# Substitutions in a minibinder against a Rhodococcus DUF3263 protein

The target was a DUF3263 domain-containing protein from Rhodococcus.

Target sequence: MIDITTAIVHFAQKWRHWGGGSDADIFVEFGLTPVQYFRRLEQILVNKHCLHSLGITPTVSAQLQLICQARLACHSTENALAHDDTRLSTR

The binder was a helical minibinder of 91 residues, starting as: SAAENETPAEARRRRARVMRKRRRAKRLLARAKRELRGAGGARAARLRKLISQGEFLLRSILAYRNDPEEMHELDSVIDELFAELREILGL

Co-folded model of the target and the binder:
């Protein structure tokens, strides 16, 4: 049985050339929102012990960090716009 | 990896091939963006996903053009993008 940290990194490596997994694939695989997934991946990537134990090369680590940054920025903008509309409706 | 047995001349030929593929893919992505303007529903969602993934791949190819190990992998990955683009565009 693969732990959640290993599964998160394995999925990220599979999709690294494609900008990370799609929102739908992330939900199917982990039951997570994209923000939840990429925040957890980002935490793993700043942990040298996790990277070493998983055998992640510096090139792959740098690629995955850029993916996290891009996806978190993109989803934050989308969530802010959707959240603002929802908040206005529920006031 | 297969890049470990590649001569400098073979690496240069691969780099040139991948850069030619990148130019072709850029033209197909421009067509996909035009198709998106008139698309709705599931087709629009699929076009947005593929355009986003394709744009990321084109940036990666440029960023790693002097890394033969990455170029070996990207040579195959861009062929996958071509297959997806041809299918969705009906080519």
């Amino acid at each position: 049985m693969i732990d959640i940290t290993t599964a998160i990194v394995h999925f990220a490596q599979k999709w690294r050339h494609w900008g990370g997994g799609s929102d739908a694939d992330i939900f199917v695989e982990f039951g997570l929102t994209p923000v939840q997934y990429f925040r957890r991946l980002e935490q793993i990537l700043v942990n040298k012990h996790c990277l070493h134990s998983l055998g992640i090369t510096p090139t792959v680590s740098a690629q995955l960090q850029l993916i996290c940054q891009a996806r978190l920025a993109c989803h934050s903008t989308e969530n802010a716009l959707a959240h603002d509309d929802t908040r206005l409706s529920t006031r | 990896s297969a890049a470990e047995n590649e001569t400098p001349a073979e690496a240069r030929r691969r780099r040139a091939r991948v850069m030619r593929k990148r130019r072709r893919a850029k033209r197909l992505l421009a067509r996909a963006k035009r198709e998106l303007r008139g698309a709705g529903g599931a087709r629009a969602a699929r076009l947005r996903k593929l355009i986003s993934q394709g744009e990321f791949l084109l940036r990666s190819i440029l960023a790693y053009r002097n890394d033969p190990e990455e170029m070996h992998e990207l040579d195959s990955v861009i062929d996958e993008l071509f297959a997806e683009l041809r299918e969705i565009l009906g080519l």

The site centered on a target loop carrying R16, H17, W18, G19 and S22, together with the helical residues Q63 and I67. The binder faced it with its second and third helices. All structures and binding outcomes described here were computed, not measured. Each trial was compared with the parent sequence, meaning the best design up to that point, and every substitution was in the binder.

## Trial 1

K49M+D67Y+L74V was predicted to be strongly deleterious. In the parent sequence, K49 on helix 2 rested against target S22, loop residue D67 grazed target T59, and L74 on helix 3 lay against target H17. The variant could not be placed reliably, so the costs of losing charges, adding a ring and shortening leucine remained unresolved.

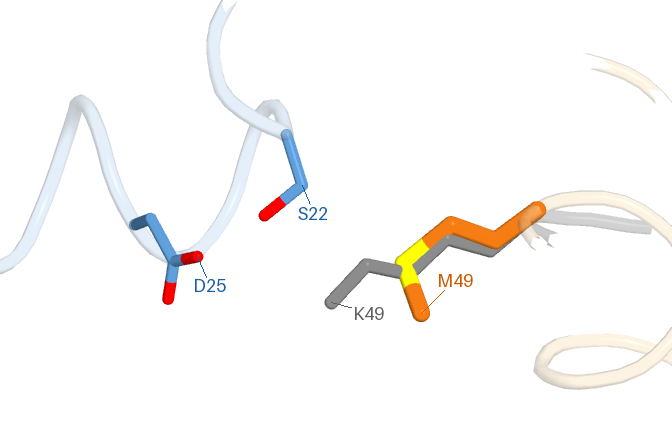
K49M overlaid on the parent pose near target S22 and D25, with the old side chain gray, the new one orange and target residues blue. Dashes in these pictures mark polar contacts in a single prediction; the text goes by what most predictions agree on, which may be fewer bonds.

## Trial 2

With K49R+L57Y+Y64D, predicted affinity fell sharply. Along helix 2, K49 had met target S22, L57 had brushed target H17, and Y64 had leaned on target Q63. No dependable pose emerged. Arginine preserved the charge, but tyrosine may have crowded position 57, and aspartate may have been too small to replace the ring at 64.

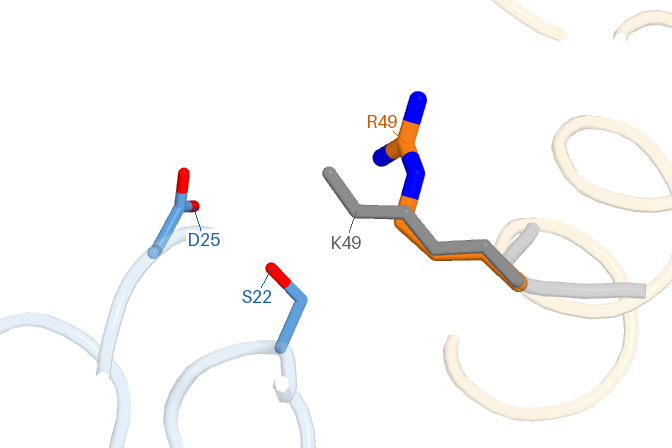
K49R overlaid on the parent pose, near target S22 and D25.

## Trial 3

L57A+V77I was predicted to weaken binding greatly. V77 on helix 3 had nestled against target H17 and W18, with binder L57 at the edge of that histidine. Removing bulk at one position and adding it at another may have spoiled the fit, although the new contacts were uncertain.

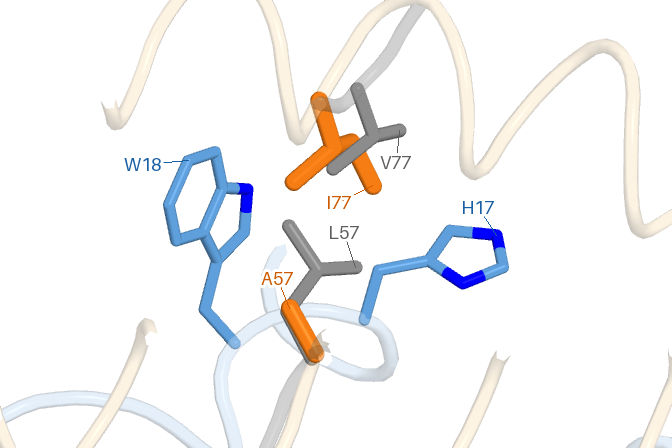
V77I and L57A overlaid on the parent pose, beside target H17 and W18.

## Trial 4

The predicted effect of D67E+E73H+E80R was strongly negative. On helix 3, E73 had formed a salt bridge with target R16 and a hydrogen bond to target H17, while E80 lay against target W18. The variant had no trustworthy pose. Losing the acid beside the target arginine plausibly mattered more than lengthening the peripheral D67.

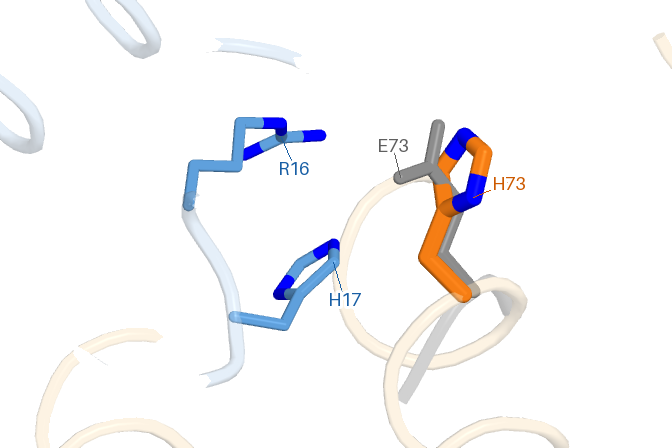
E73H overlaid on the parent pose, with target R16 and H17.

## Trial 5

Predicted affinity fell steeply with F56E+L74M. The F56 ring on helix 2 had sat among target H17, W18, G19 and I67, and binder L74 had also touched that histidine. The new arrangement was unclear, but burying a carboxylate in place of an aromatic ring is generally costly.

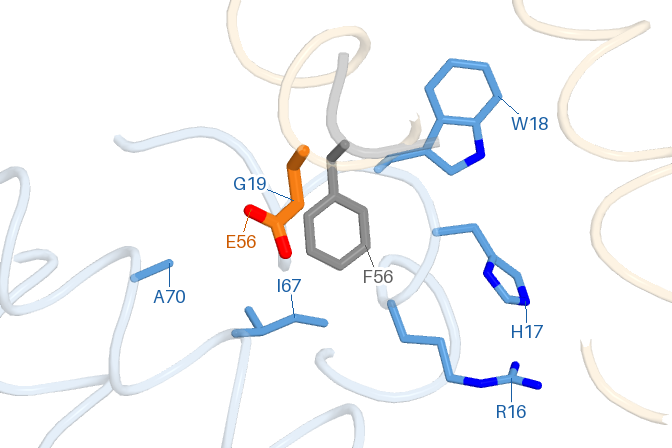
F56E among target R16, H17, W18, G19 and I67.

## Trial 6

E55D+L74K+F82L was predicted to strengthen binding greatly. Where leucine had only rested against target H17, K74 kept that packing and added a hydrogen bond to it. Lysine can do both because its hydrocarbon chain ends in an amino group, and this may have outweighed repulsion from the nearby target R16.

Binder positions 55 and 82 had no lasting target contact before or after, although indirect contributions could not be excluded. This variant became the parent sequence.

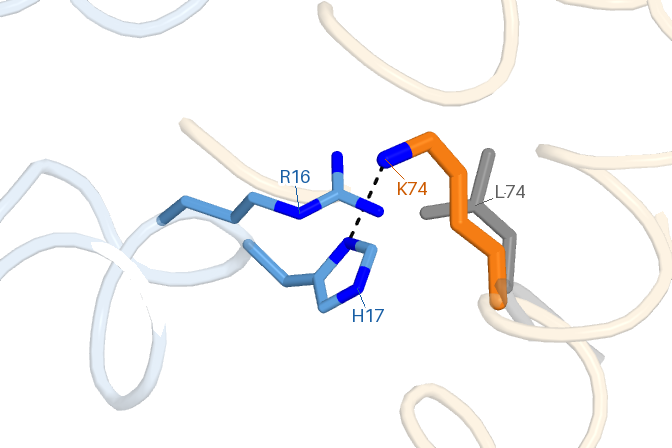
L74K beside target R16 and H17.

## Trial 7

F56A+L57V was predicted to be highly deleterious. In the new parent sequence, F56 still spanned the target loop and I67, and binder L57 now lay against target W18. Shrinking both neighbors probably removed useful nonpolar surface, though no reliable pose was available to show it.

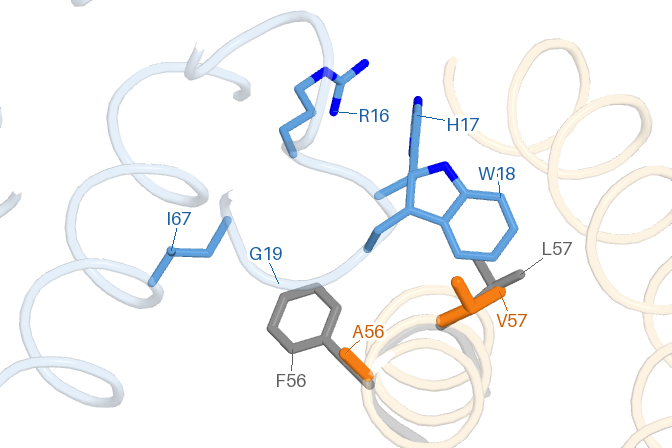
F56A and L57V overlaid on the parent pose, with target H17, W18, G19 and I67.

## Trial 8

With A3T+Q53E, predicted affinity rose. Binder position 3, in a loop, made no persistent target contact in either form. On helix 2, E53 rested against target W18 as glutamine had, but brought a negative charge near target D25. These contacts did not explain the gain. Both substitutions were carried forward into the parent sequence.

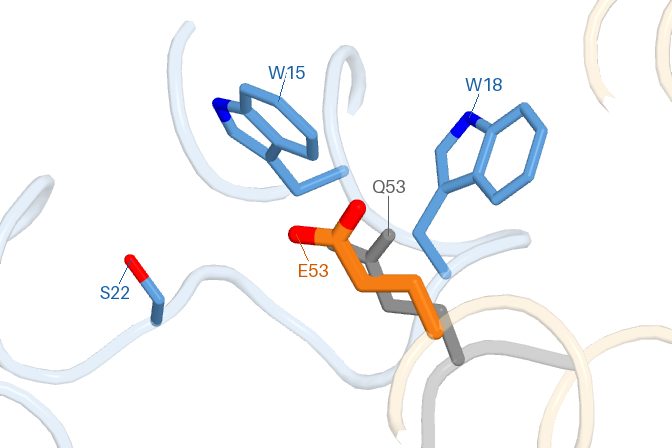
Q53E with target W15, W18 and S22.

## Trial 9

E53D+F56L+V77F had a large negative predicted effect. All the replaced residues had touched target W18, and the variant could not be positioned with confidence. A shorter acid, a lost ring at 56 and a new ring at 77 may together have distorted the surface that received the tryptophan.

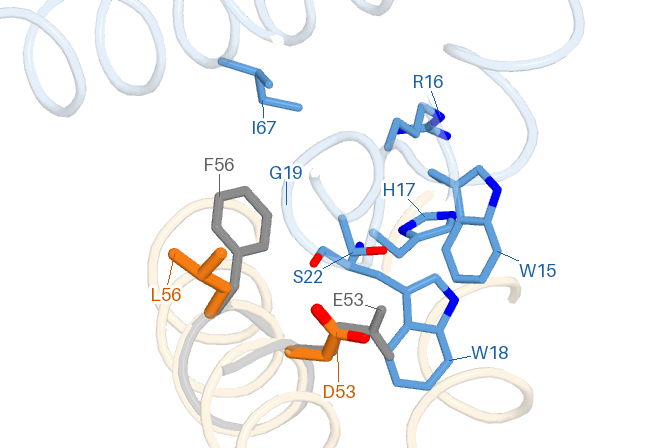
F56L and E53D overlaid on the parent pose, near target H17, W18, G19 and I67.

## Trial 10

E53D+E70Y+E73N was predicted to weaken binding severely. On helix 3, E70 and E73 had each formed a salt bridge with target R16, while hydrogen bonding to target Q63 and H17, respectively. The new contacts were undetermined, but neither tyrosine nor asparagine offers arginine an opposite charge. Shortening binder E53 beside target W18 may have added to the loss.

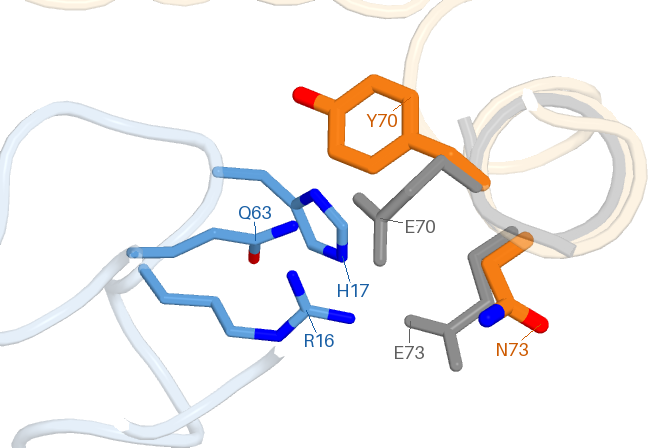
E73N and E70Y overlaid on the parent pose, with target R16, H17 and Q63.

## Trial 11

For F56L+E70L, predicted affinity fell far below that of the parent sequence, and the binding geometry was uncertain. Leucine lacked the flat face that F56 had presented to the target loop. It also lacked the carboxylate through which E70 had engaged target R16 and Q63. Either loss could have been responsible.

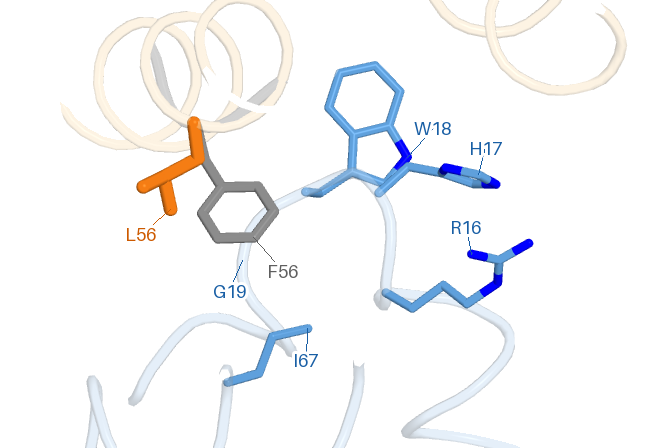
F56L overlaid on the parent pose, among target H17, W18, G19 and I67.

## Trial 12

F56G+L81S was predicted to be very deleterious. Both F56 and the helix 3 residue L81 had pressed against target W18. No convincing pose remained, perhaps because the tryptophan lost much of its nonpolar cover. Glycine also tends to destabilize helices.

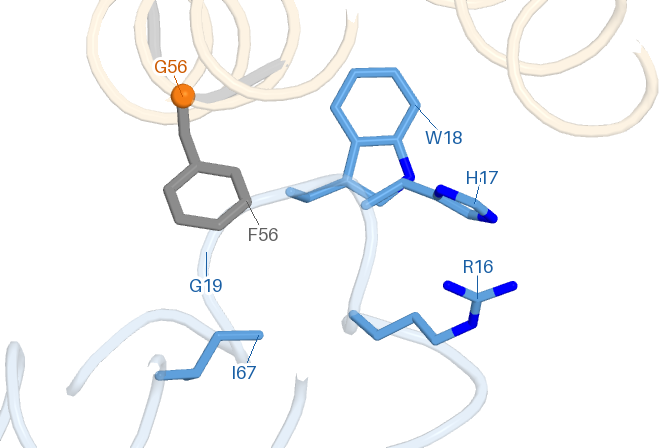
F56G overlaid on the parent pose, facing target H17, W18, G19 and I67.

## Trial 13

The predicted effect of K49R+E53Q+F56H was strongly negative. Binder K49 had by now formed a salt bridge with target D25, which R49 retained while also touching target S22. Q53 stayed against target W18 and removed the like-charge pairing with target D25.

H56 kept contact with target W18, G19 and I67 and hydrogen bonded to the backbone of target R16, but lost the packing against target H17. A smaller, more polar ring may have suited this spot poorly. However, the trial also reversed the earlier Q53E, so histidine alone could not be blamed.

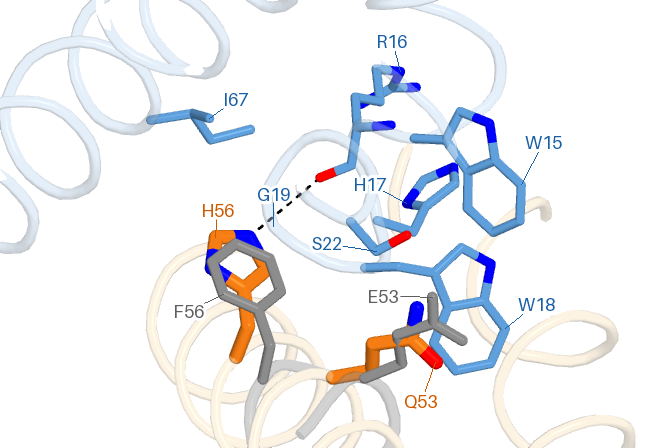
F56H and E53Q with target R16, H17, W18, G19 and I67.

## Trial 14

E53D+V77Q was predicted to weaken binding substantially. Binder E53 had lain along target W18, and V77 against target H17 and W18. Without a reliable pose the cause was uncertain, but aspartate may have lacked reach, and glutamine may have been too long and polar for valine's place.

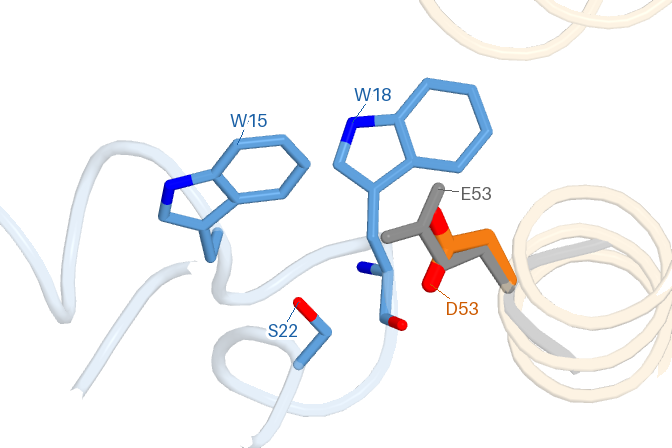
E53D overlaid on the parent pose, near target W15, W18 and S22.

## Trial 15

Predicted affinity fell sharply with E53I+Y64L. The original helix 2 residues had contacted target W18 and Q63, respectively, whereas their replacements could not be confidently located. Removing the acid near target D25 was not enough to help this pair, perhaps because branched aliphatic side chains fitted less well.

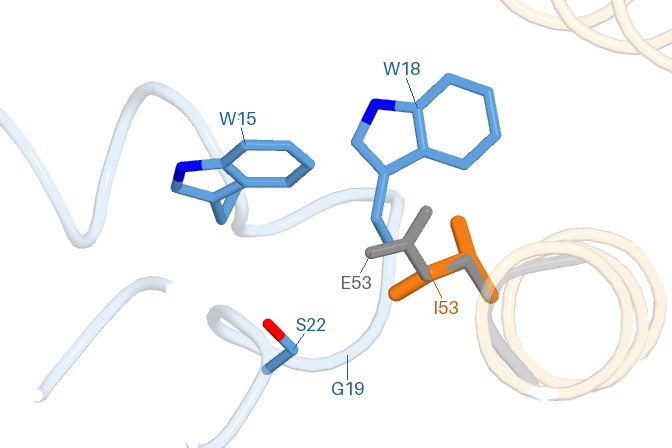
E53I overlaid on the parent pose, beside target W15, W18, G19 and S22.

## Trial 16

E73R+K74E+L81V was predicted to be severely deleterious. Binder E73 had paired with target R16, both E73 and K74 had hydrogen bonded to target H17, and L81 had touched target W18. The variant's pose was unresolved. Swapping the neighboring charges preserved net charge, suggesting that their placement mattered, although the shorter V81 may also have contributed.

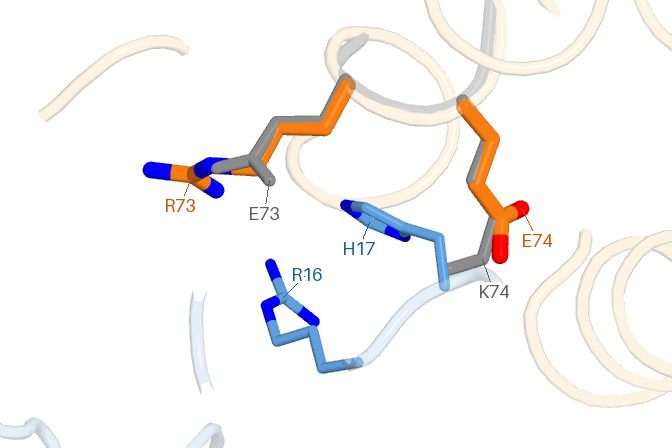
E73R and K74E overlaid on the parent pose, with target R16 and H17.

## Trial 17

For L57I+E70F, the predicted effect was large and negative, with no secure placement on the target. Phenylalanine could reproduce neither E70's salt bridge to target R16 nor its hydrogen bond to target Q63, a likely cost. Isoleucine's different branching may also have disturbed the fit of position 57 against target W18.

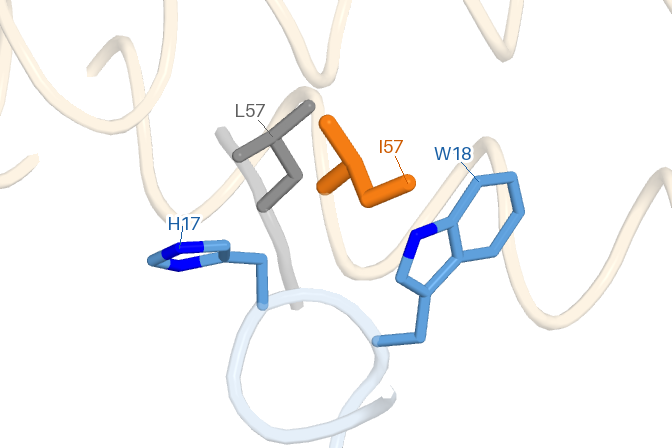
L57I beside target H17 and W18.

## The final design and what the target favored

The best design came from trial 8 and carried A3T+Q53E+E55D+L74K+F82L. Its predicted affinity was far above that of the start, and its interface was modelled with confidence.

Final sequence: SATENETPAEARRRRARVMRKRRRAKRLLARAKRELRGAGGARAARLRKLISEGDFLLRSILAYRNDPEEMHEKDSVIDELLAELREILGL

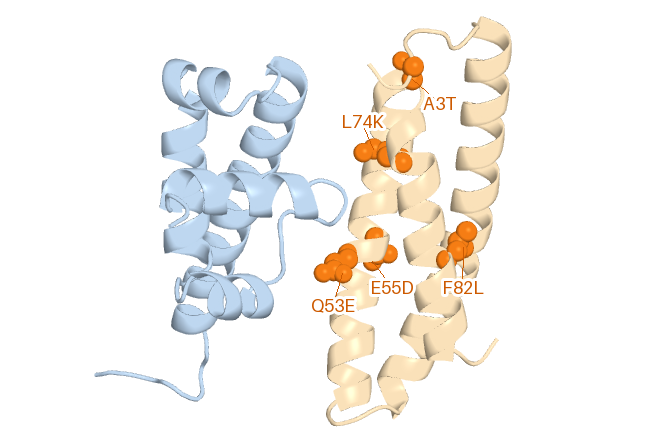
The whole final complex, with the target pale blue, the binder pale orange and side chains that differ from the start as orange spheres.

The predictions favored a closely fitted surface around target H17 and W18. On the binder, this meant phenylalanine at 56, leucines at 57 and 81, a compact valine at 77, and glutamates at 53 and 80 lying against the tryptophan. Binder Y64 extended the packing to target Q63.

Around this core, the predictions favored specifically placed charges: glutamates at 70 and 73 for target R16, a lysine at 74 able to hydrogen bond to target H17, and a lysine at 49 opposite target D25. Nearby like charges were tolerated at binder positions 53 and 74.

The predictions disfavored variants that replaced binder F56, removed the acid at 70 or 73, shortened E53, or reshaped the side chains at 57, 64, 77 or 81. Because every trial combined substitutions, these preferences were inferred from patterns, with the most repeated support for keeping phenylalanine at 56.